Designing a minibinder against a thiaminase-2/PQQC domain protein

The binder covers a helical surface of a thiaminase-2/PQQC domain-containing protein from Pentapetalae, where tryptophan, leucine and valine side chains lie among many glutamates. Every structure and every verdict on binding here comes from computation, not experiment.

The target sequence, possibly one domain of the protein: MQGQDYIFVRAFVPFVASLLLKAWKDSDDDSDVEVILGGIAALNDEISWFKREASKWSVSLSSIVPQKANLEYCRFLESITSPEVEYTVAVTAFWAIEAVYQESYAHCLSDGAKTPEELKETCQRWGNDGFGQYCHTLQNIANRRLEKSPEDIVLKAEAMVICVLEYEVEFWNMSRGET

The starting minibinder, 94 residues long: DDEIDKAFKELLKGGDSTLLMLMILIAYKRKAIENGDKELIEKAIKHKEEFAELIQKLIDDDDDDDDDESVNFIYKIFLRYAQKEIKILEEILK

A model of the two together, with the target as the first chain:
């Protein structure tokens, strides 16, 4: 599970970098750039954490083989780095990706969850209230942009959120040992 | 199956994990269609109807609290998706 998350994060960083460029060019609020920069800094911290965990368990990160669902999701991320994907569409996708992680890991911390002790740190990293506030900020950015957008952009963003959710379903099924 | 239904009902009670609910709805639809089981398809419709009711309530509550109107656009996307999915599943039942 954590090895697959590392592979995903390695693909996610270029997408967020492309989003930063889109925000720089097209955003109507300079605070969007600051929010996205914060997201990149958080991903850098996450990469460092994966490296420390791999060292602790004597696992080579370079030897981890991506599963099919992860490869497909990473290819999806590559497709939405395209300059032809509008900022509004890309930032909505970014929100959906982050919010799914936050909601999923917050649920793992909830009463009745049977989270193994070795996974509790991961759940706290992504399920905490601070990350929830960050996701709310991203939601507000997406909503602000969508409110100002023509119908065709709104429909693209809608389709993009559903695509993200479909890839996330496959990604989470992967973690349950399904092929 | 019972585990999926229980998880969905817990999320409905909380009301603030709408993306996770949508993921469950997507997974349940796939299972229902793959099995070709009309009872599962009917249950999938029921779950999507429950989700749509929650989203409509969230939209209505957000309109009353006029401090962040932009939140409604995301919920409207979710509502539109759920309604489209219900129509698709109803056609499959025919």
């Amino acid at each position: 599970m954590q090895g697959q998350d590392y592979i995903f994060v390695r693909a996610f960083v270029p997408f967020v970098a492309s989003l930063l460029l889109k925000a720089w060019k097209d955003s109507d609020d300079d605070s969007d750039v600051e929010v996205i920069l914060g997201g990149i800094a958080a991903l850098n911290d996450e990469i460092s954490w994966f490296k420390r965990e791999a060292s602790k368990w004597s696992v080579s990160l370079s030897s981890i083989v991506p599963q099919k669902a992860n490869l497909e999701y990473c290819r999806f991320l590559e497709s939405i780095t395209s300059p032809e994907v509008e900022y509004t569409v890309a930032v909505t996708a970014f929100w959906a990706i982050e919010a799914v992680y936050q909601e999923s890991y917050a649920h793992c911390l909830s009463d009745g969850a049977k989270t193994p002790e070795e996974l509790k740190e991961t759940c706290q990293r992504w399920g905490n209230d601070g990350f929830g506030q960050y996701c709310h900020t991203l939601q507000n950015i997406a909503n602000r942009r969508l409110e100002k957008s023509p119908e065709d952009i709104v429909l693209k963003a809608e389709a993009m959120v559903i695509c993200v959710l479909e890839y996330e379903v496959e990604f989470w099924n992967m973690s349950r040992g399904e092929t | 199956d019972d585990e999926i239904d229980k998880a969905f009902k817990e999320l409905l009670k909380g009301g603030d994990s709408t993306l996770l609910m949508l993921m469950i709805l997507i997974a349940y639809k796939r299972k229902a269609i793959e099995n070709g089981d009309k009872e599962l398809i009917e249950k999938a419709i029921k779950h999507k109807e429950e989700f749509a009711e929650l989203i409509q309530k969230l939209i209505d509550d957000d309109d009353d609290d006029d401090d962040d109107e932009s939140v409604n656009f995301i919920y409207k996307i979710f509502l539109r998706y759920a309604q489209k999915e219900i129509k698709i599943l109803e056609e499959i039942l025919k």

From helix 2, binder L19, L22, M23 and I26 cover a nonpolar patch around target V100, L165 and V169. Binder helix 4 lies against target W95, N143, L146 and I162. Each variant carries swaps in the binder and is compared with the parent, the best design so far, which it replaces only if predicted to bind better.

We begin with M23I+I77M+Y81H. Binder M23 sits among target V100, L165, E168, V169 and W172, while binder I77 and Y81 touch target E158 and I162, respectively. Predicted affinity is on a par with the parent. Each new side chain keeps the same partners, and an added salt bridge from binder R30 to target E166 brings no evident net benefit.

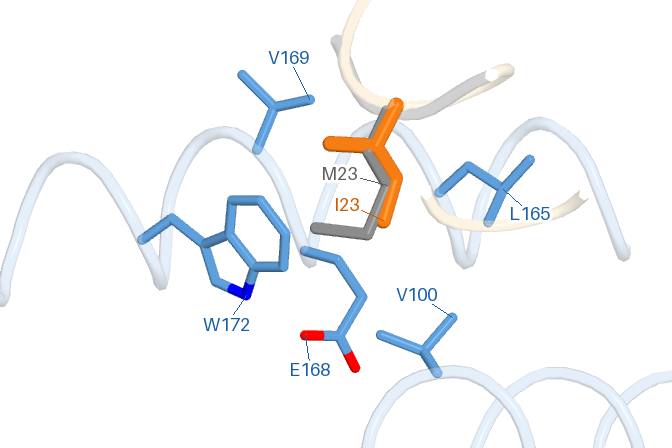
M23I among target V100, L165, E168, V169 and W172, with the old side chain gray, the new one orange and target residues blue. The close-ups each come from a single predicted structure, whose polar contacts are dashed; the discussion ignores those that don't recur across predictions.

In A27D+V71K, binder A27 on helix 2 grazes target V169, and binder V71, in a loop, brushes target Q139, N140 and N143. The modelled complex is likely tighter, and this variant becomes the parent. Binder D27 rests against target V169 and hydrogen-bonds to target N173, while binder K71 stays peripheral. The new hydrogen bond is a plausible cause, but neither swap is tested alone.

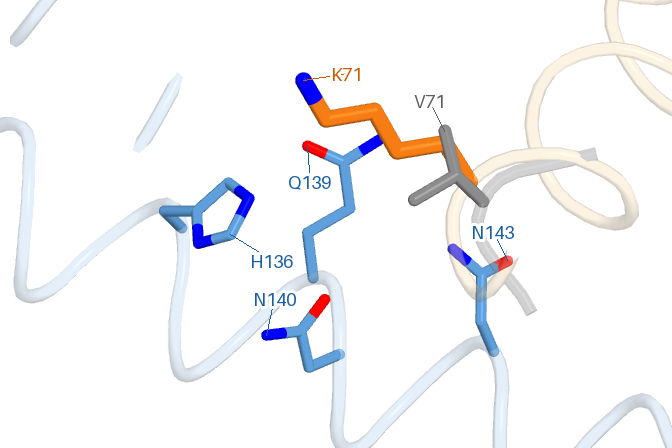
V71K near target H136, Q139, N140 and N143.

S17E changes a loop serine that just reaches target E103. The variant is expected to bind about as well as the parent. The glutamate hydrogen-bonds to target H107, but binder M23 loses contact with target L165, so the effects may cancel.

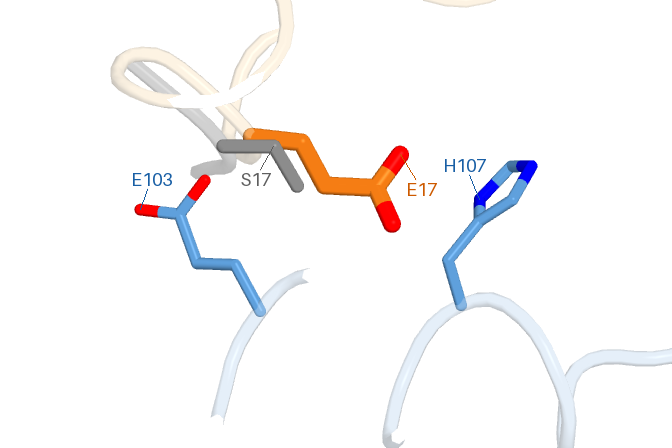
S17E with target E103 and H107.

D16H+Y81W alters a loop aspartate skimming target E103 and the helix 4 tyrosine against target I162. Predicted affinity stays level. Both replacements keep those neighbors, so the larger ring apparently finds nothing more to cover.

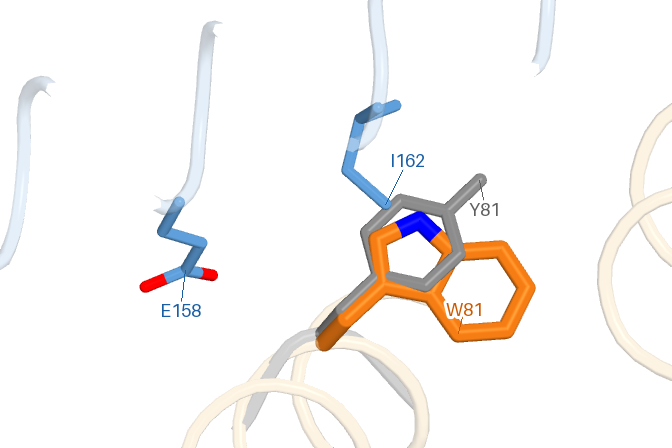
Y81W with target E158 and I162.

In I24V+F73M, binder I24 on helix 2 has no lasting target contact, while binder F73 on helix 4 leans on target L146 and E147. The complex is predicted to be tighter, and both swaps carry forward. Binder M73 keeps those partners, reaches target V154 and makes a backbone hydrogen bond to target N143. Binder I77 also gains target V154, while binder V24 stays off the interface. Flexible methionine may let the helix settle better than a rigid ring does, though the valine could contribute indirectly.

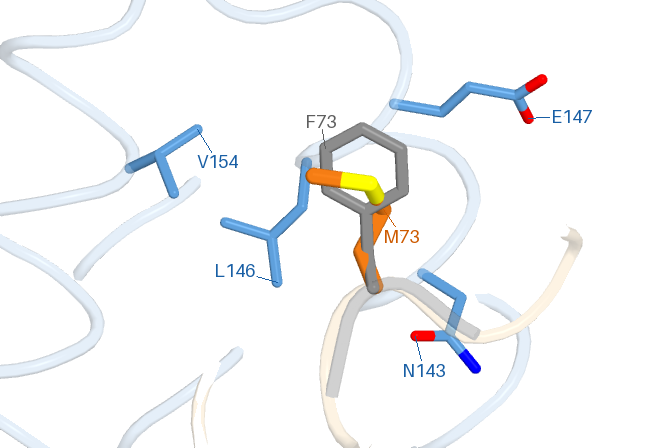
F73M with target N143, L146, E147 and V154.

L19F replaces a helix 2 leucine nestled among target W95, A99, V100, E103 and L165. The variant is expected to bind less avidly than the parent. The ring adds target A96, but binder M23 loses target L165 and binder K31 loses a salt bridge to target E178. Extra bulk in a filled site probably displaces the rest of the helix.

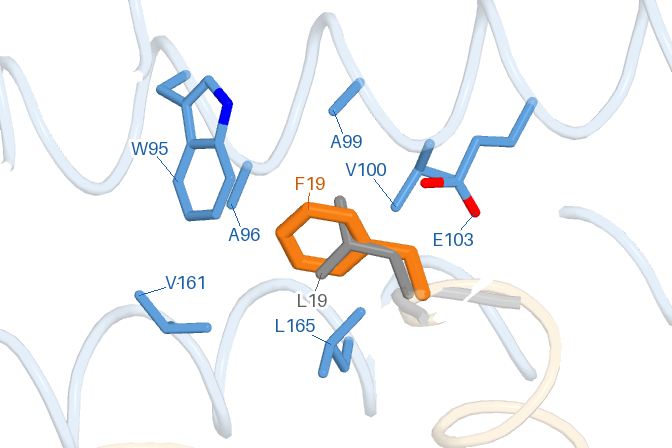
L19F among target W95, A96, A99, V100, E103 and L165.

I74F+F78H changes two helix 4 residues that touch target W95. Binder I74 also meets target Q139 and N143, with a backbone hydrogen bond to the latter. Predicted affinity falls. Binder F74 spreads to target T92, A142 and L146 but lacks that bond, binder H78 makes no stable contact, and binder M73 and I77 let go of target V154. Either crowding at 74 or lost nonpolar cover at 78 could be responsible.

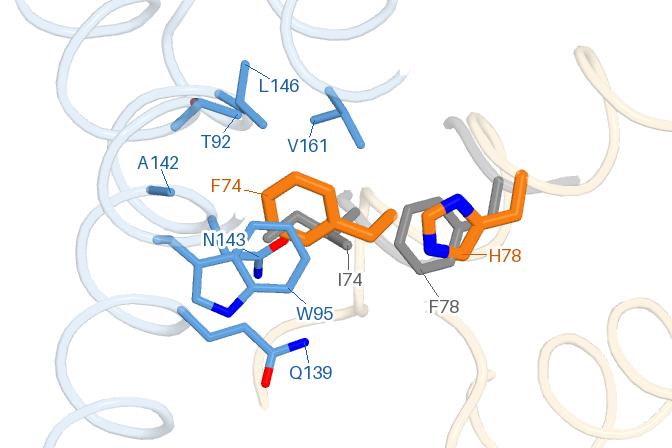
I74F+F78H with target T92, W95, Q139, A142, N143 and L146.

In K31N+I74V, binder K31 on helix 2 pairs with target E178 but lies near the like charge of target R176, and binder I74 touches target W95, Q139 and N143. The modelled complex is likely no tighter or looser than the parent's. Binder N31 gives up attraction and repulsion together, which may balance. Binder V74 keeps the isoleucine's partners and backbone bond, suggesting that a smaller branched residue is tolerated, although binder M73 loses target V154.

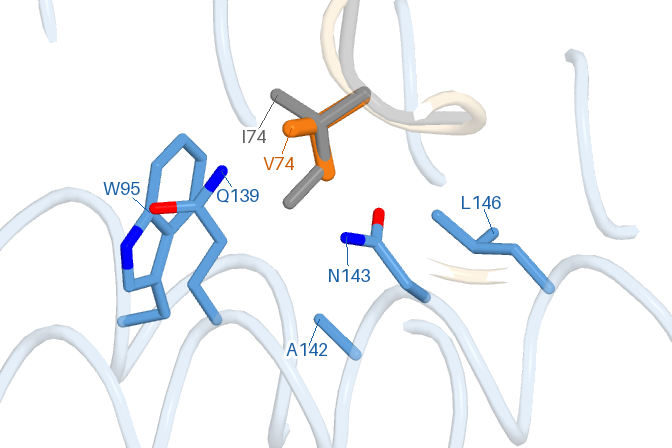
I74V with target W95, Q139, A142, N143 and L146.

L20R+I26N replaces two helix 2 residues, a leucine against target E103 and S104 and an isoleucine against target L165, E166 and V169. The variant is predicted to bind less avidly. Binder R20 adds a hydrogen bond to target S104, but binder N26 hardly reaches the surface, and binder M23 loses target L165. A short polar residue probably suits this nonpolar patch poorly, though the arginine may share the blame.

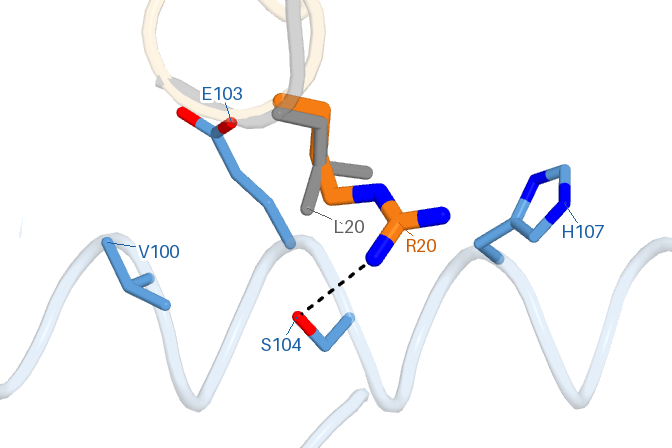
L20R with target V100, E103, S104 and H107.

L11K changes a helix 1 leucine that only grazes target H107. The result is a loss of predicted affinity. The lysine is equally peripheral, yet binder L19 and L20 lose their backbone hydrogen bonds to target E103, and binder I26 loses target E166. The leucine may help position the start of helix 2 from within the binder.

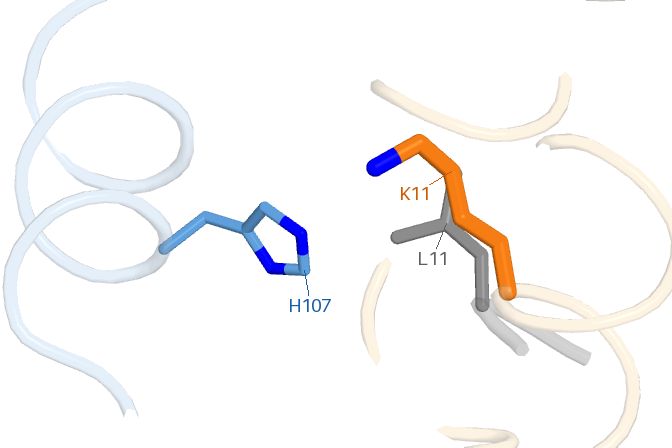
L11K near target H107.

N72Q lengthens a loop residue in glancing contact with target N143. The complex is expected to be as tight as the parent's. Glutamine offers the same amide chemistry and remains at the margin.

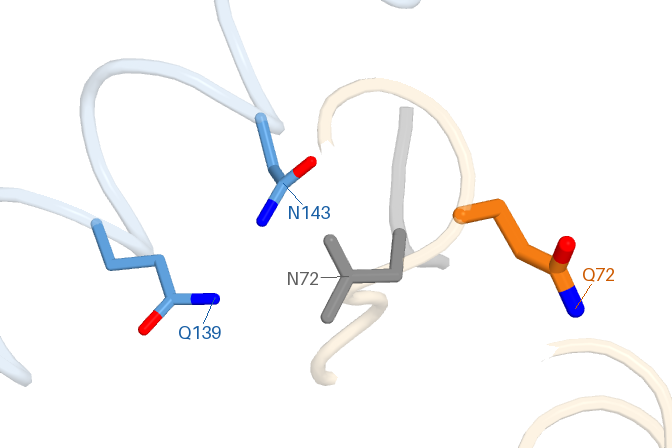
N72Q near target Q139 and N143.

L11N+L20Y replaces the leucine near target H107 and the leucine against target E103 and S104. The variant is expected to bind more weakly. Binder N11 stays marginal, and binder Y20 shifts its packing from target E103 to H107 while keeping its backbone bond. Binder L19 gains target A96 but no longer rests against target E103, and binder M23 loses target L165. This fits a supporting role for leucine at 11, without clearing the tyrosine.

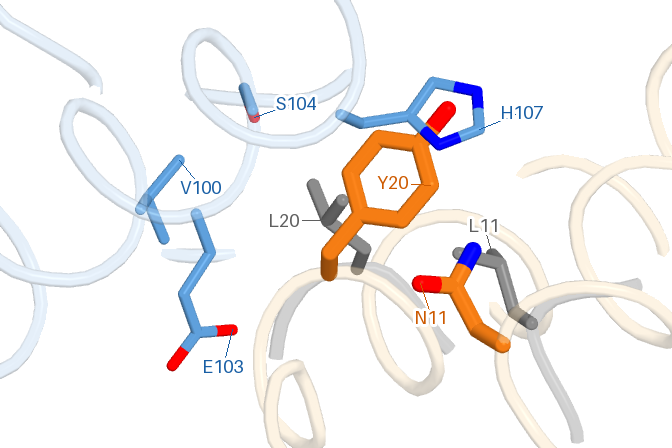
L11N+L20Y with target V100, E103, S104 and H107.

L19F+I26K changes the leucine in the site around target W95 and V100, and the isoleucine over target L165, E166 and V169. Predicted affinity drops. Binder K26 keeps its neighbors and forms a salt bridge to target E166, while binder F19 trades packing against target A99 and E103 for A96 and V161. Binder L20, D27 and K31 each lose a contact. Since L19F is unfavorable alone, we cannot conclude that the lysine is harmful.

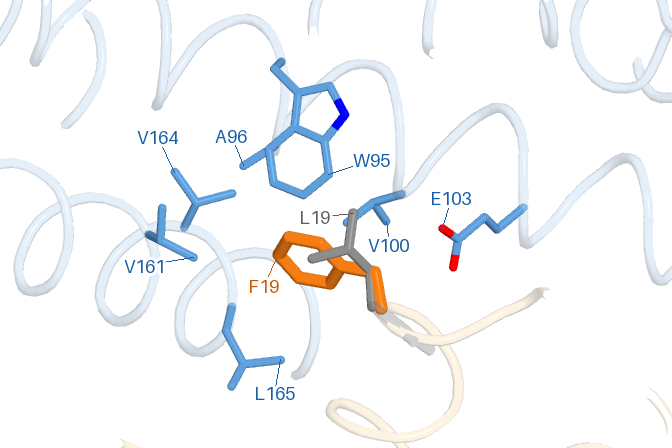
L19F among target W95, A96, V100, E103, V161 and L165.

A7E changes a helix 1 alanine with no lasting target contact. The modelled complex is likely tighter, and this variant becomes the parent. Binder E7 reaches target W172, and binder K31 is no longer close to the like charge of target R176. Both the added contact and a negative charge near that arginine may help.

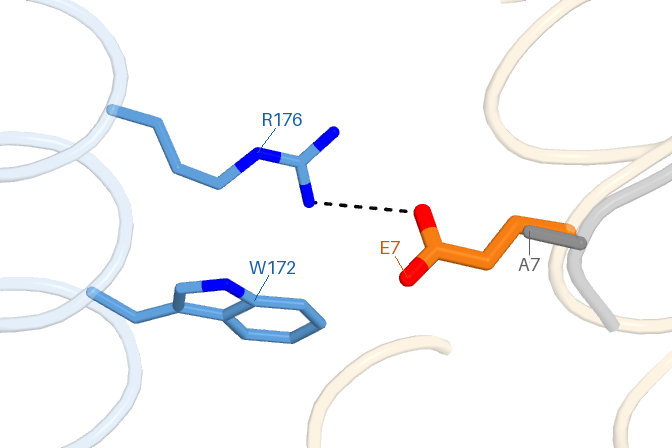
A7E with target W172 and R176.

In I4L+S17E+Y81H, binder I4 on helix 1 lies off the interface, binder S17 skims target E103, and binder Y81 touches target I162. The variant is predicted to bind more avidly, and all three swaps carry forward. Binder E17 hydrogen-bonds to target H107, binder H81 keeps target I162, and binder L4 stays out of contact. S17E alone was neutral in an earlier parent, as was a combination containing Y81H. This time binder M23 retains target L165, but the contacts do not settle which swap matters.

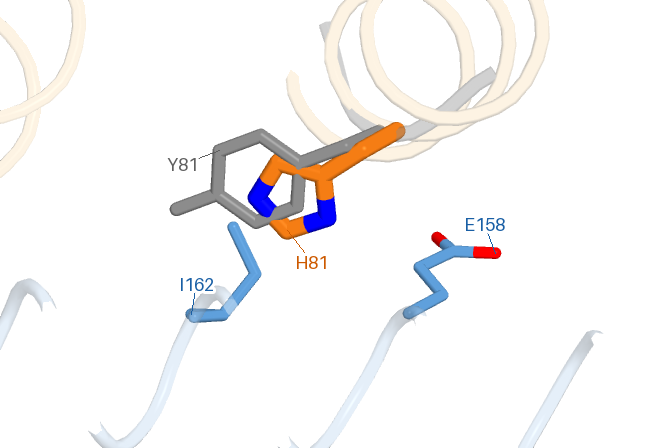
Y81H with target E158 and I162.

D16K+D62S replaces the loop aspartate near target E103 and a helix 3 aspartate off the interface. Predicted affinity is essentially unchanged, so the parent stays. Binder S70 gains contact with target N143, but binder K16 forms no salt bridge and binder S62 has no target partner. An opposite charge nearby does not guarantee pairing.

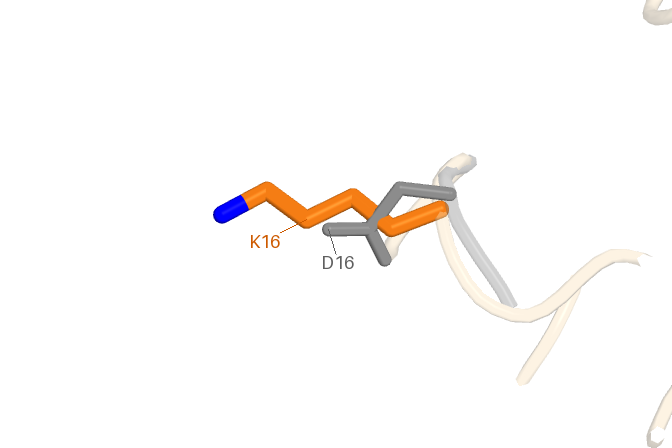
D16K, with no target residue close enough to be drawn.

The best design overall carries I4L+A7E+S17E+I24V+A27D+V71K+F73M+Y81H. It is predicted to bind far better than the start, with a confidently modelled interface in which binder E7 now forms a salt bridge to target R176.

Its sequence: DDELDKEFKELLKGGDETLLMLMVLIDYKRKAIENGDKELIEKAIKHKEEFAELIQKLIDDDDDDDDDESKNMIYKIFLRHAQKEIKILEEILK

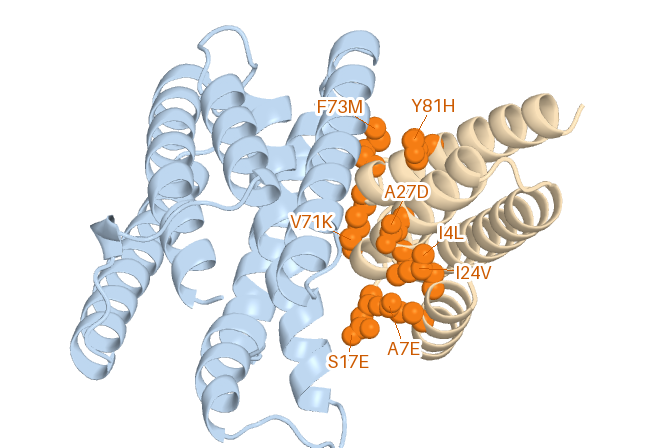
The whole final complex, with the target pale blue, the binder pale orange and side chains that differ from the start as orange spheres.

The predictions favor an aliphatic core on binder helix 2: leucine at 19, 20 and 22, methionine or perhaps isoleucine at 23, and isoleucine at 26. These cover target V100, L165 and V169 and hold backbone hydrogen bonds to target E103. On helix 4, they favor methionine at 73 reaching target V154, isoleucine or valine at 74 beside target N143, and phenylalanine at 78 against target W95. Binder position 81 accepts several kinds of ring.

Around that core, the favored design offers polar partners: binder E7, E17 and D27 meet target R176, H107 and N173, while binder R30, R80 and K84 pair with target E170, E151 and E158. Among the gains, only A7E is isolated. The predictions argue against phenylalanine at binder position 19 and polar residues at 11 and, less certainly, against a ring at 74, histidine at 78, bulky replacements at 20 and a short polar residue at 26. A new contact appears to be worth little if it unseats the core.